The target is a MarR-type helix-turn-helix domain protein from Betaproteobacteria: MNSLQHHHWDVSLDPHTVPVFLWLQWAHRRSLQPMQPTLARHGLSSAEFDLLATLRNAEPEHTLTPSQLLTQMLLTSGGLSKVMAQLEARGLIARLCRDDDRRIKPVRLTTDGKALIEQAMAETVANAGEWLRGALTAEERSQLIGLLMQLVHTDVTAQ

The starting design is a 66-residue minibinder: SARERLEELKELHEKETERLKAEIKAIKENNDEDDPEVKAIIKALKEEHQGVRFWLQIIMWLISLL

Folding the sequences together gives this model.
């Protein structure tokens, strides 16, 4: 039953296999770059961006407790406290209770915070779009989406 | 539709954030966190998680506009 010895070199000599996987890796690396200019422009750490965006996407109140934020974010409670203090100092979030001794339970996105995070997300999409439109035609972008969806929907481990 | 594609992408990203969180937790539970190689692996996984979450937030925001 092993007479063919699974001539792996025949499959591996396919001129498209290696280039597809290598270019996919480099395209992925490039696609991760749009967040960095946006973060730098607004003076935000990744954690600060994530907290503001998490609140923005917590509809309709844009309000979460620190416990709820820790559940969604990958931060220690001390790390979260630091990020919250930095964002509050910039007026981008507010705590529901303003008192020297009172425990601040919920955190709310301010009007300025909502405007900033929505602008940051819109800038990211616009920058990514400019990059894609500079590299590919509309037809090529549509075809690329279809090809990528086929790869994602094909189970690598199936049979 | 555009909404259906965004919802599918949202679900894929949500699953991936949970997978990455679980992987980081498992590495921390099974290894010496002070080991430089372990630290490097955790750092790389945290960076991947940050990237996935970044786009998840944008996906959710885009859905909210529809």
């Amino acid at each position: 039953m092993n007479s063919l010895q699974h001539h792996h070199w025949d499959v591996s000599l396919d001129p498209h296999t290696v280039p597809v996987f290598l270019w996919l890796q480099w395209a992925h690396r490039r696609s991760l770059q749009p967040m960095q200019p946006t973060l730098a422009r607004h003076g935000l750490s990744s954690a600060e961006f994530d907290l503001l965006a998490t609140l923005r996407n917590a509809e309709p109140e844009h309000t979460l407790t620190p416990s709820q934020l820790l559940t969604q974010m990958l931060l220690t409670s001390g790390g979260l406290s630091k990020v919250m203090a930095q964002l509050e100092a910039r007026g981008l979030i507010a705590r529901l209770c303003r008192d020297d001794d009172r425990r601040i339970k919920p955190v709310r996105l301010t009007t300025d915070g909502k405007a900033l995070i929505e602008q940051a997300m819109a800038e990211t999409v616009a920058n990514a779009g400019e990059w894609l439109r500079g590299a590919l035609t509309a037809e090529e972008r549509s075809q690329l989406i279809g090809l990528l969806m086929q790869l994602v929907h094909t189970d690598v481990t199936a049979q | 539709s555009a909404r259906e594609r965004l919802e599918e992408l949202k679900e894929l990203h949500e699953k991936e954030t949970e997978r990455l969180k679980a992987e980081i937790k498992a590495i921390k539970e099974n290894n010496d966190e002070d080991d430089p190689e372990v630290k490097a692996i955790i750092k790389a996984l945290k960076e991947e998680h940050q990237g996935v979450r970044f786009w998840l937030q944008i996906i959710m925001w885009l859905i909210s506009l529809l």

The site is mostly helical. The binder's second helix lies across a polar patch (target D50, T54 and N57) and a largely hydrophobic one (target M35, F49, M121 and T124). Its first helix reaches target H153 and T71, the latter near the loop carrying target M73 and L74.

Every structure and effect described here is computed, not measured. Replacements are always in the binder, and each design is compared with the reference, the best design so far.

## Design 1

L12F+G51S+F54N+Q57E changes two marginal positions and two central ones. Binder F54 rests on target M35, F49 and T124, while binder Q57 hydrogen-bonds to the polar patch. This variant is predicted to bind far worse, and has no reliable pose. Losing the ring and placing an acid beside target D50 are both plausible causes.

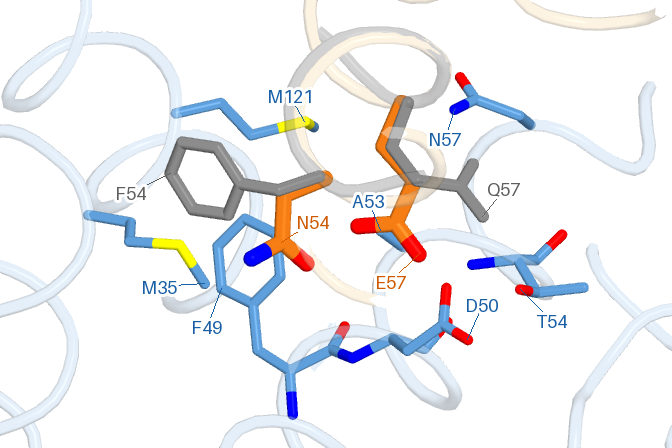
Q57E+F54N overlaid on the reference pose, with old side chains gray, new ones orange, and target residues, including F49 and D50, blue. Here and below, any dashes link polar atoms that lie close in one sampled model; the description keeps to bonds found in a majority of the models.

## Design 2

In R53Q+F54Q+W55F+Q57D, the original binder R53 forms a salt bridge with target D50, and binder W55 joins F54 against target T124. The predicted effect is to weaken binding greatly. No dependable pose emerges, but removing a positive charge and adding a negative one near target D50 probably hurts.

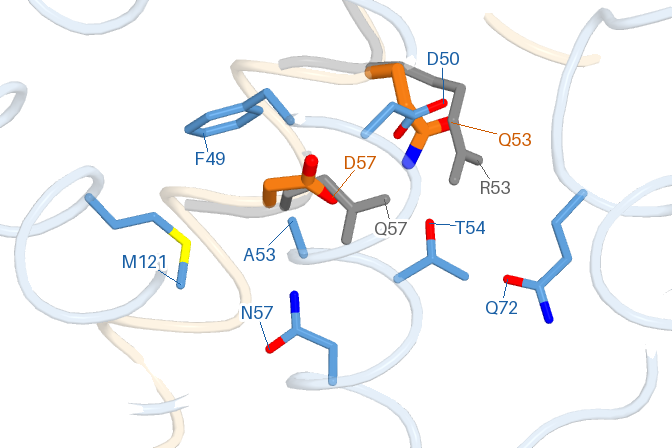
Q57D+R53Q overlaid on the reference pose, near target D50, T54 and Q72.

## Design 3

E8K+Q57R+W61Q alters binder Q57 along with E8, which hydrogen-bonds to target H153, and W61, which covers target E118, M121 and A122. The model makes this a far looser binder and cannot place it with confidence. Arginine may be too long for the polar patch, or the lost tryptophan surface may dominate.

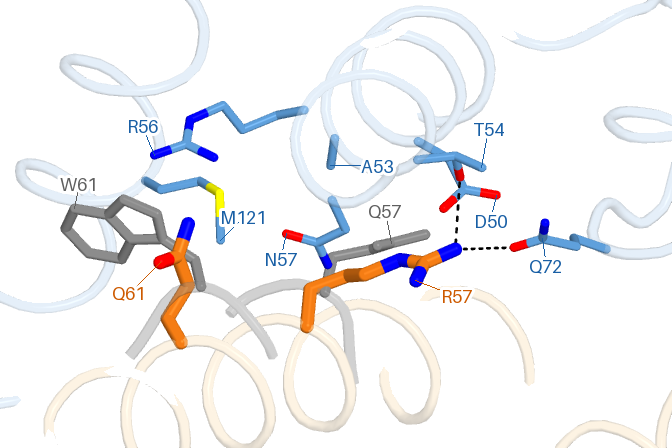
Q57R+W61Q with target D50, R56, N57 and M121.

## Design 4

Q50E+Q57N+M60D replaces binder Q50, which grazes target M35 and S46, Q57 at the polar patch, and M60, which leans on target N57. The variant is predicted to bind worse. Binder N57 keeps a side-chain hydrogen bond only to target D50, and binder R53 loses its bond to the target Q72 backbone. Two added acids may be unwelcome around target D50.

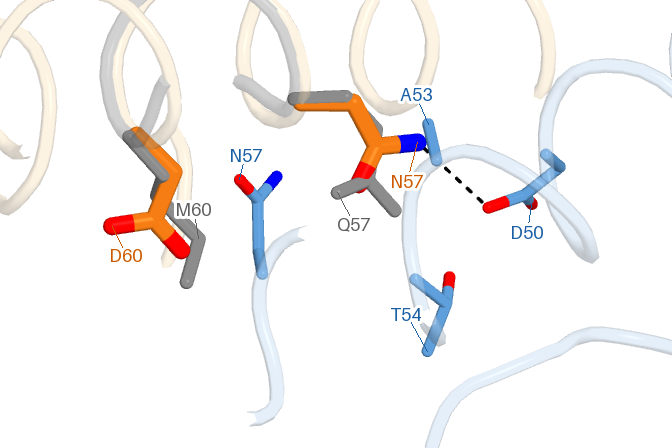
Q57N+M60D with target D50, A53, T54 and N57.

## Design 5

R53H+W55Y+I58V changes the arginine that links target D50, T54 and Q72, plus two residues touching target T124. The computed effect is to weaken binding sharply. Binder H53 hydrogen-bonds to target D50, Y55 bonds to the target S31 backbone, and V58 meets target M121 and V125. A shorter, mostly neutral histidine probably cannot replace the arginine's salt bridge and reach.

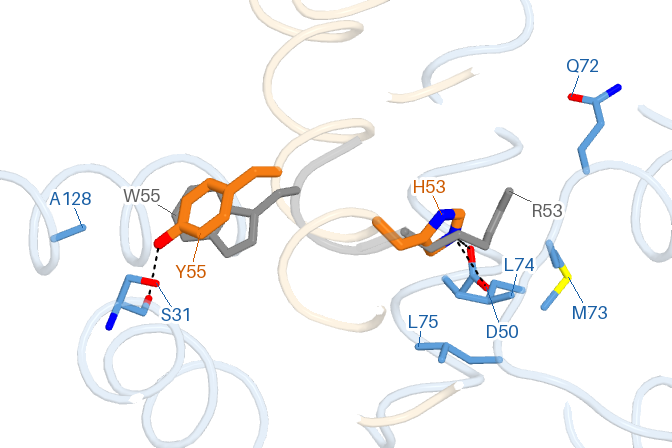
R53H+W55Y with target S31, D50, Q72 and L74.

## Design 6

Before E14Q+G51Q+Q57N+M60I, binder E14 has no lasting contact and G51 only brushes target M35, while binder Q57 and M60 meet the polar patch. The replacements yield a tighter predicted binder, which becomes the reference.

Binder Q51 now lies against target L32 and M35, binder N57 hydrogen-bonds to target D50 and N57, and I60 keeps the methionine's contact. The first helix also gains contact with target L74. Filling the space left by glycine with a better helix former may help, though no replacement is isolated.

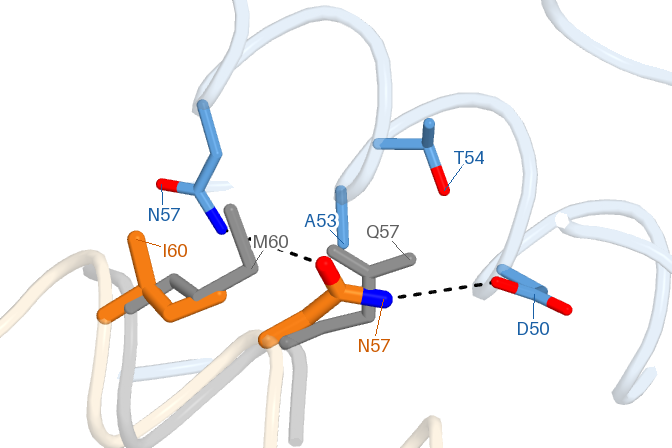
Q57N+M60I with target D50, A53, T54 and N57.

## Design 7

W55L+N57I removes a ring touching target T124 and A128 and an amide bonded to target D50 and N57. This variant is expected to bind far worse. Binder L55 touches target M35 instead, and I57 sits against target D50 and A53 without side-chain hydrogen bonds. Covering a carboxylate with hydrocarbon is likely costly.

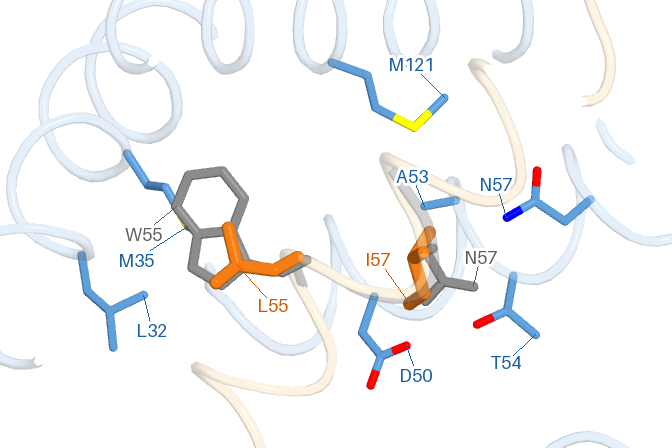
N57I+W55L with target M35, D50, A53 and N57.

## Design 8

Q51F+N57H+W61M replaces the glutamine on target L32 and M35, the asparagine at the polar patch, and the tryptophan spanning target R56, E118, M121 and A122. The modelled effect is much weaker binding. Binder F51 shifts toward target H28 and S31, H57 bonds to target D50 and T54, and M61 misses target A122. Contacts remain plentiful and do not readily explain so large a loss.

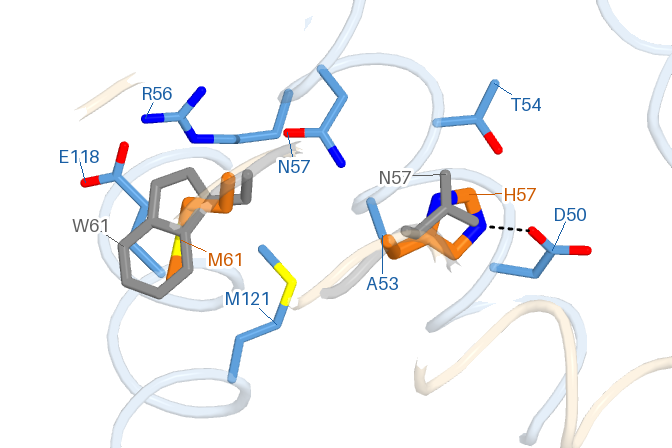
N57H+W61M with target D50, T54, R56 and M121.

## Design 9

Q50F+F54M changes binder Q50, on target S46, and F54, on the hydrophobic patch. The predicted binder is neither tighter nor looser, so the reference stands. Binder F50 spreads from target S46 to L74 and L75, M54 trades target T124 for L39, and binder N57 loses its bond to target D50. Gains and losses may cancel.

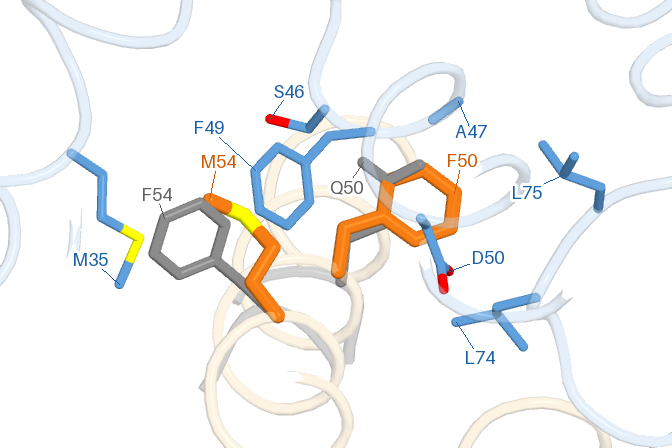
Q50F+F54M with target M35, S46, F49 and L74.

## Design 10

H49L+I60D replaces binder H49, which touches target L74, and I60, which touches target N57. The variant is predicted to bind far worse. Both new residues keep those partners, but binder L20 and K21 lose contact with target L74. As in design 4, aspartate at 60 is suspect: it offers little nonpolar surface and is a poor helix former.

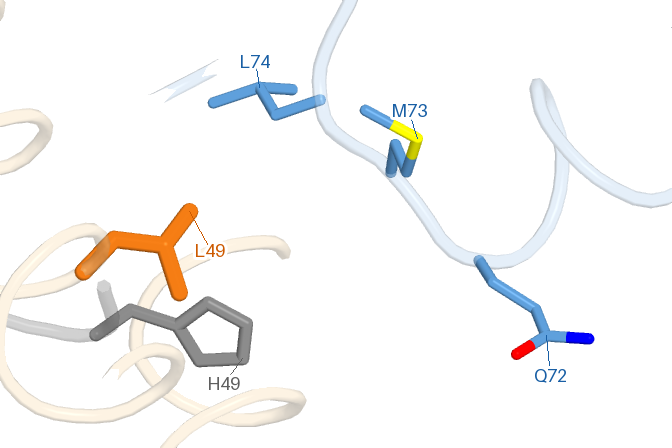
H49L with target Q72, M73 and L74.

## Design 11

R5I+H49L+Q51G alters residues resting on target M149, L74 and the L32/M35 pair, respectively. This leaves predicted binding about as it is, and the reference is kept. Binder I5 and L49 retain their partners, G51 loses steady contact, and E8 regains target H153. Tolerance of H49L here points toward I60D as the problem in design 10, and binder Q51 appears dispensable in this combination.

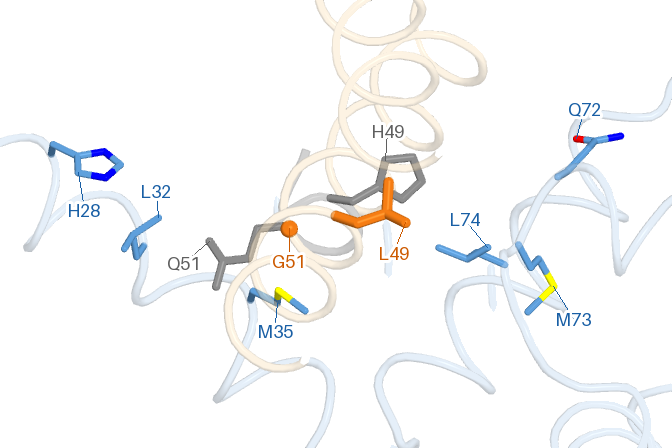
H49L+Q51G with target L32, M35, M73 and L74.

## Design 12

R5I+H49F again changes the arginine on target M149 and the histidine on target L74. It gives a tighter predicted binder and becomes the reference. Binder F49 reaches both target M73 and L74, I5 stays on target M149, and E8 bonds to target H153. Since R5I also appears in the neutral design 11, the larger nonpolar ring against this hydrophobic loop is a plausible contributor, though that design also lacks binder Q51.

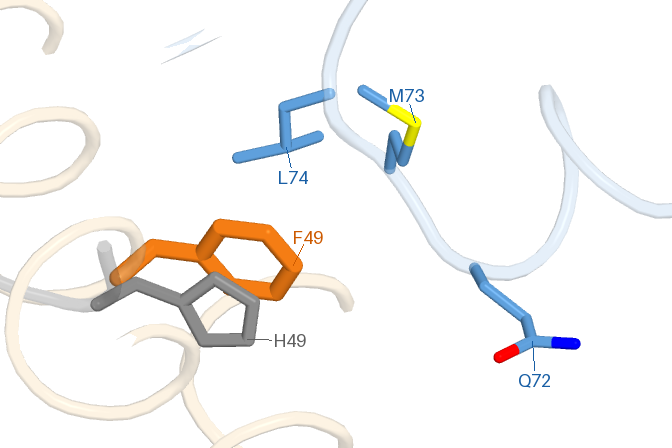
H49F with target Q72, M73 and L74.

## Design 13

T17A+K43E+Q50H changes three residues with no persistent target contact in the current reference. The variant is predicted to bind better, and all three are carried forward. Only binder H50 touches the target, at S46. Elsewhere, binder K21 gains hydrogen bonds to the target L70 and M73 backbones, and binder I24 meets target L74. The replacements may act indirectly, by adjusting how the helices sit.

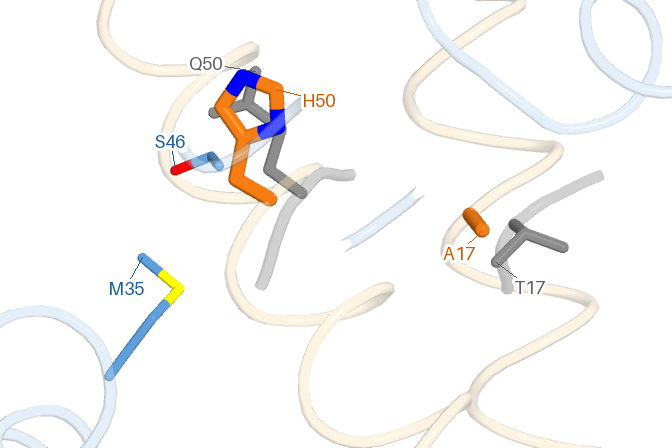
Q50H+T17A with target M35 and S46.

## Design 14

F49W+F54M+I60Q replaces binder F49 on the target loop, F54 on target M35, T38, F49 and T124, and I60 on target N57. The computed effect is to weaken binding. Binder W49 adds target D50 and Q60 keeps its partner, but M54 loses target T38 and T124. Methionine probably fills this patch less well, here without the added ring that may compensate in design 9.

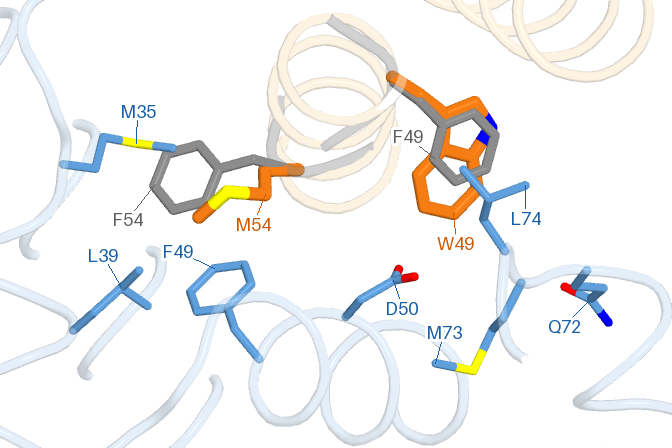
F54M+F49W with target M35, F49, D50, M73 and L74.

## Design 15

F49H+H50Q+N57Q+I60M restores starting residues at positions touching the target loop, target S46 and the polar patch. The prediction is a far looser binder. Binder H49 loses target M73, and binder I24 and K46 leave target L74, although Q57 adds a hydrogen bond to target T54. Poorer loop packing may outweigh the extra polar contacts.

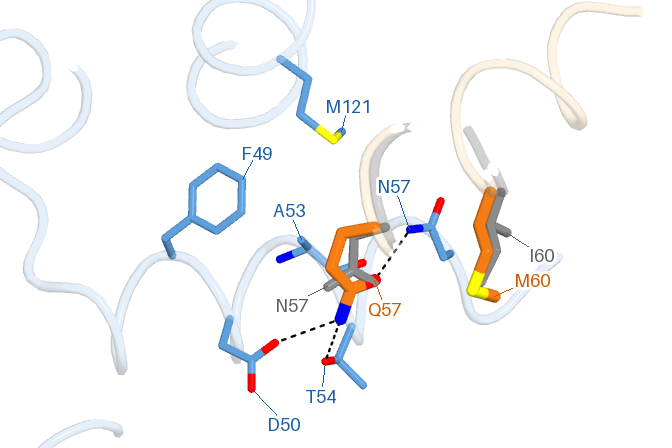
N57Q+I60M with target F49, D50, T54 and N57.

## Design 16

I5M+K21P+F54M changes binder I5 on target M149, K21 on the target L70, T71 and M73 backbones, and F54 on the hydrophobic patch. This variant is predicted to bind worse. Binder M5 keeps its contact, P21 makes none of the lysine's hydrogen bonds, and M54 again misses target T38 and T124. Either loss could matter, and proline may also distort the first helix.

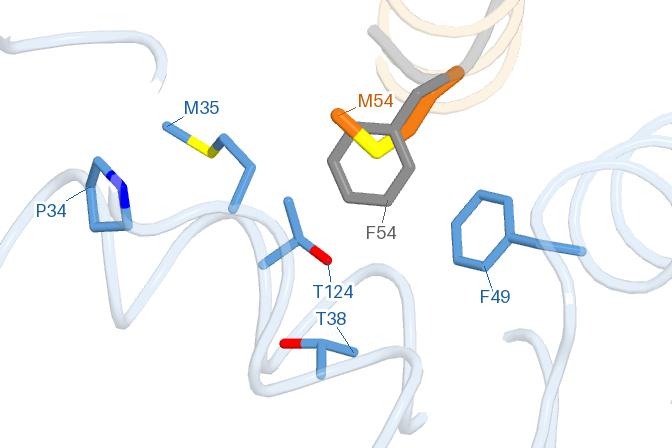
F54M with target P34, M35, T38, F49 and T124.

## The resulting binder

Design 13 is the best overall, with far better predicted binding than the start. It carries R5I+E14Q+T17A+K43E+H49F+Q50H+G51Q+Q57N+M60I, and its interface is modelled with confidence.

Its sequence is: SAREILEELKELHQKEAERLKAEIKAIKENNDEDDPEVKAIIEALKEEFHQVRFWLNIIIWLISLL

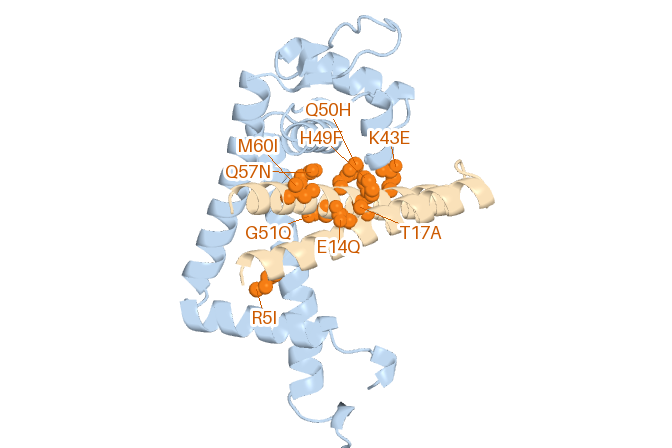
The final complex, with the target pale blue, the binder pale orange, and side chains that differ from the start as orange spheres.

## What the target wants

Because replacements always come in groups, preferences at single positions are inferences. At the polar patch, the predictions favor binder R53 paired with target D50, and a neutral amide at binder 57, asparagine in the best design. Beside them they favor a nonpolar residue such as isoleucine at 60. Binder F54, W55, I58 and W61 supply broad hydrophobic cover from target P34 and M35 to M121 and T124, and no improved design alters them.

At the target loop, the predictions favor phenylalanine at binder 49 against target M73 and L74, with binder K21 donating hydrogen bonds to the nearby backbone. Binder I5, E8, H50 and Q51 add supporting contacts whose individual value is less certain.

The predictions disfavor designs with acids at binder 57 or 60, a hydrophobic or bulky residue at 57, a shorter neutral residue at 53, polar residues in place of the rings at 54 and 61, or proline at 21.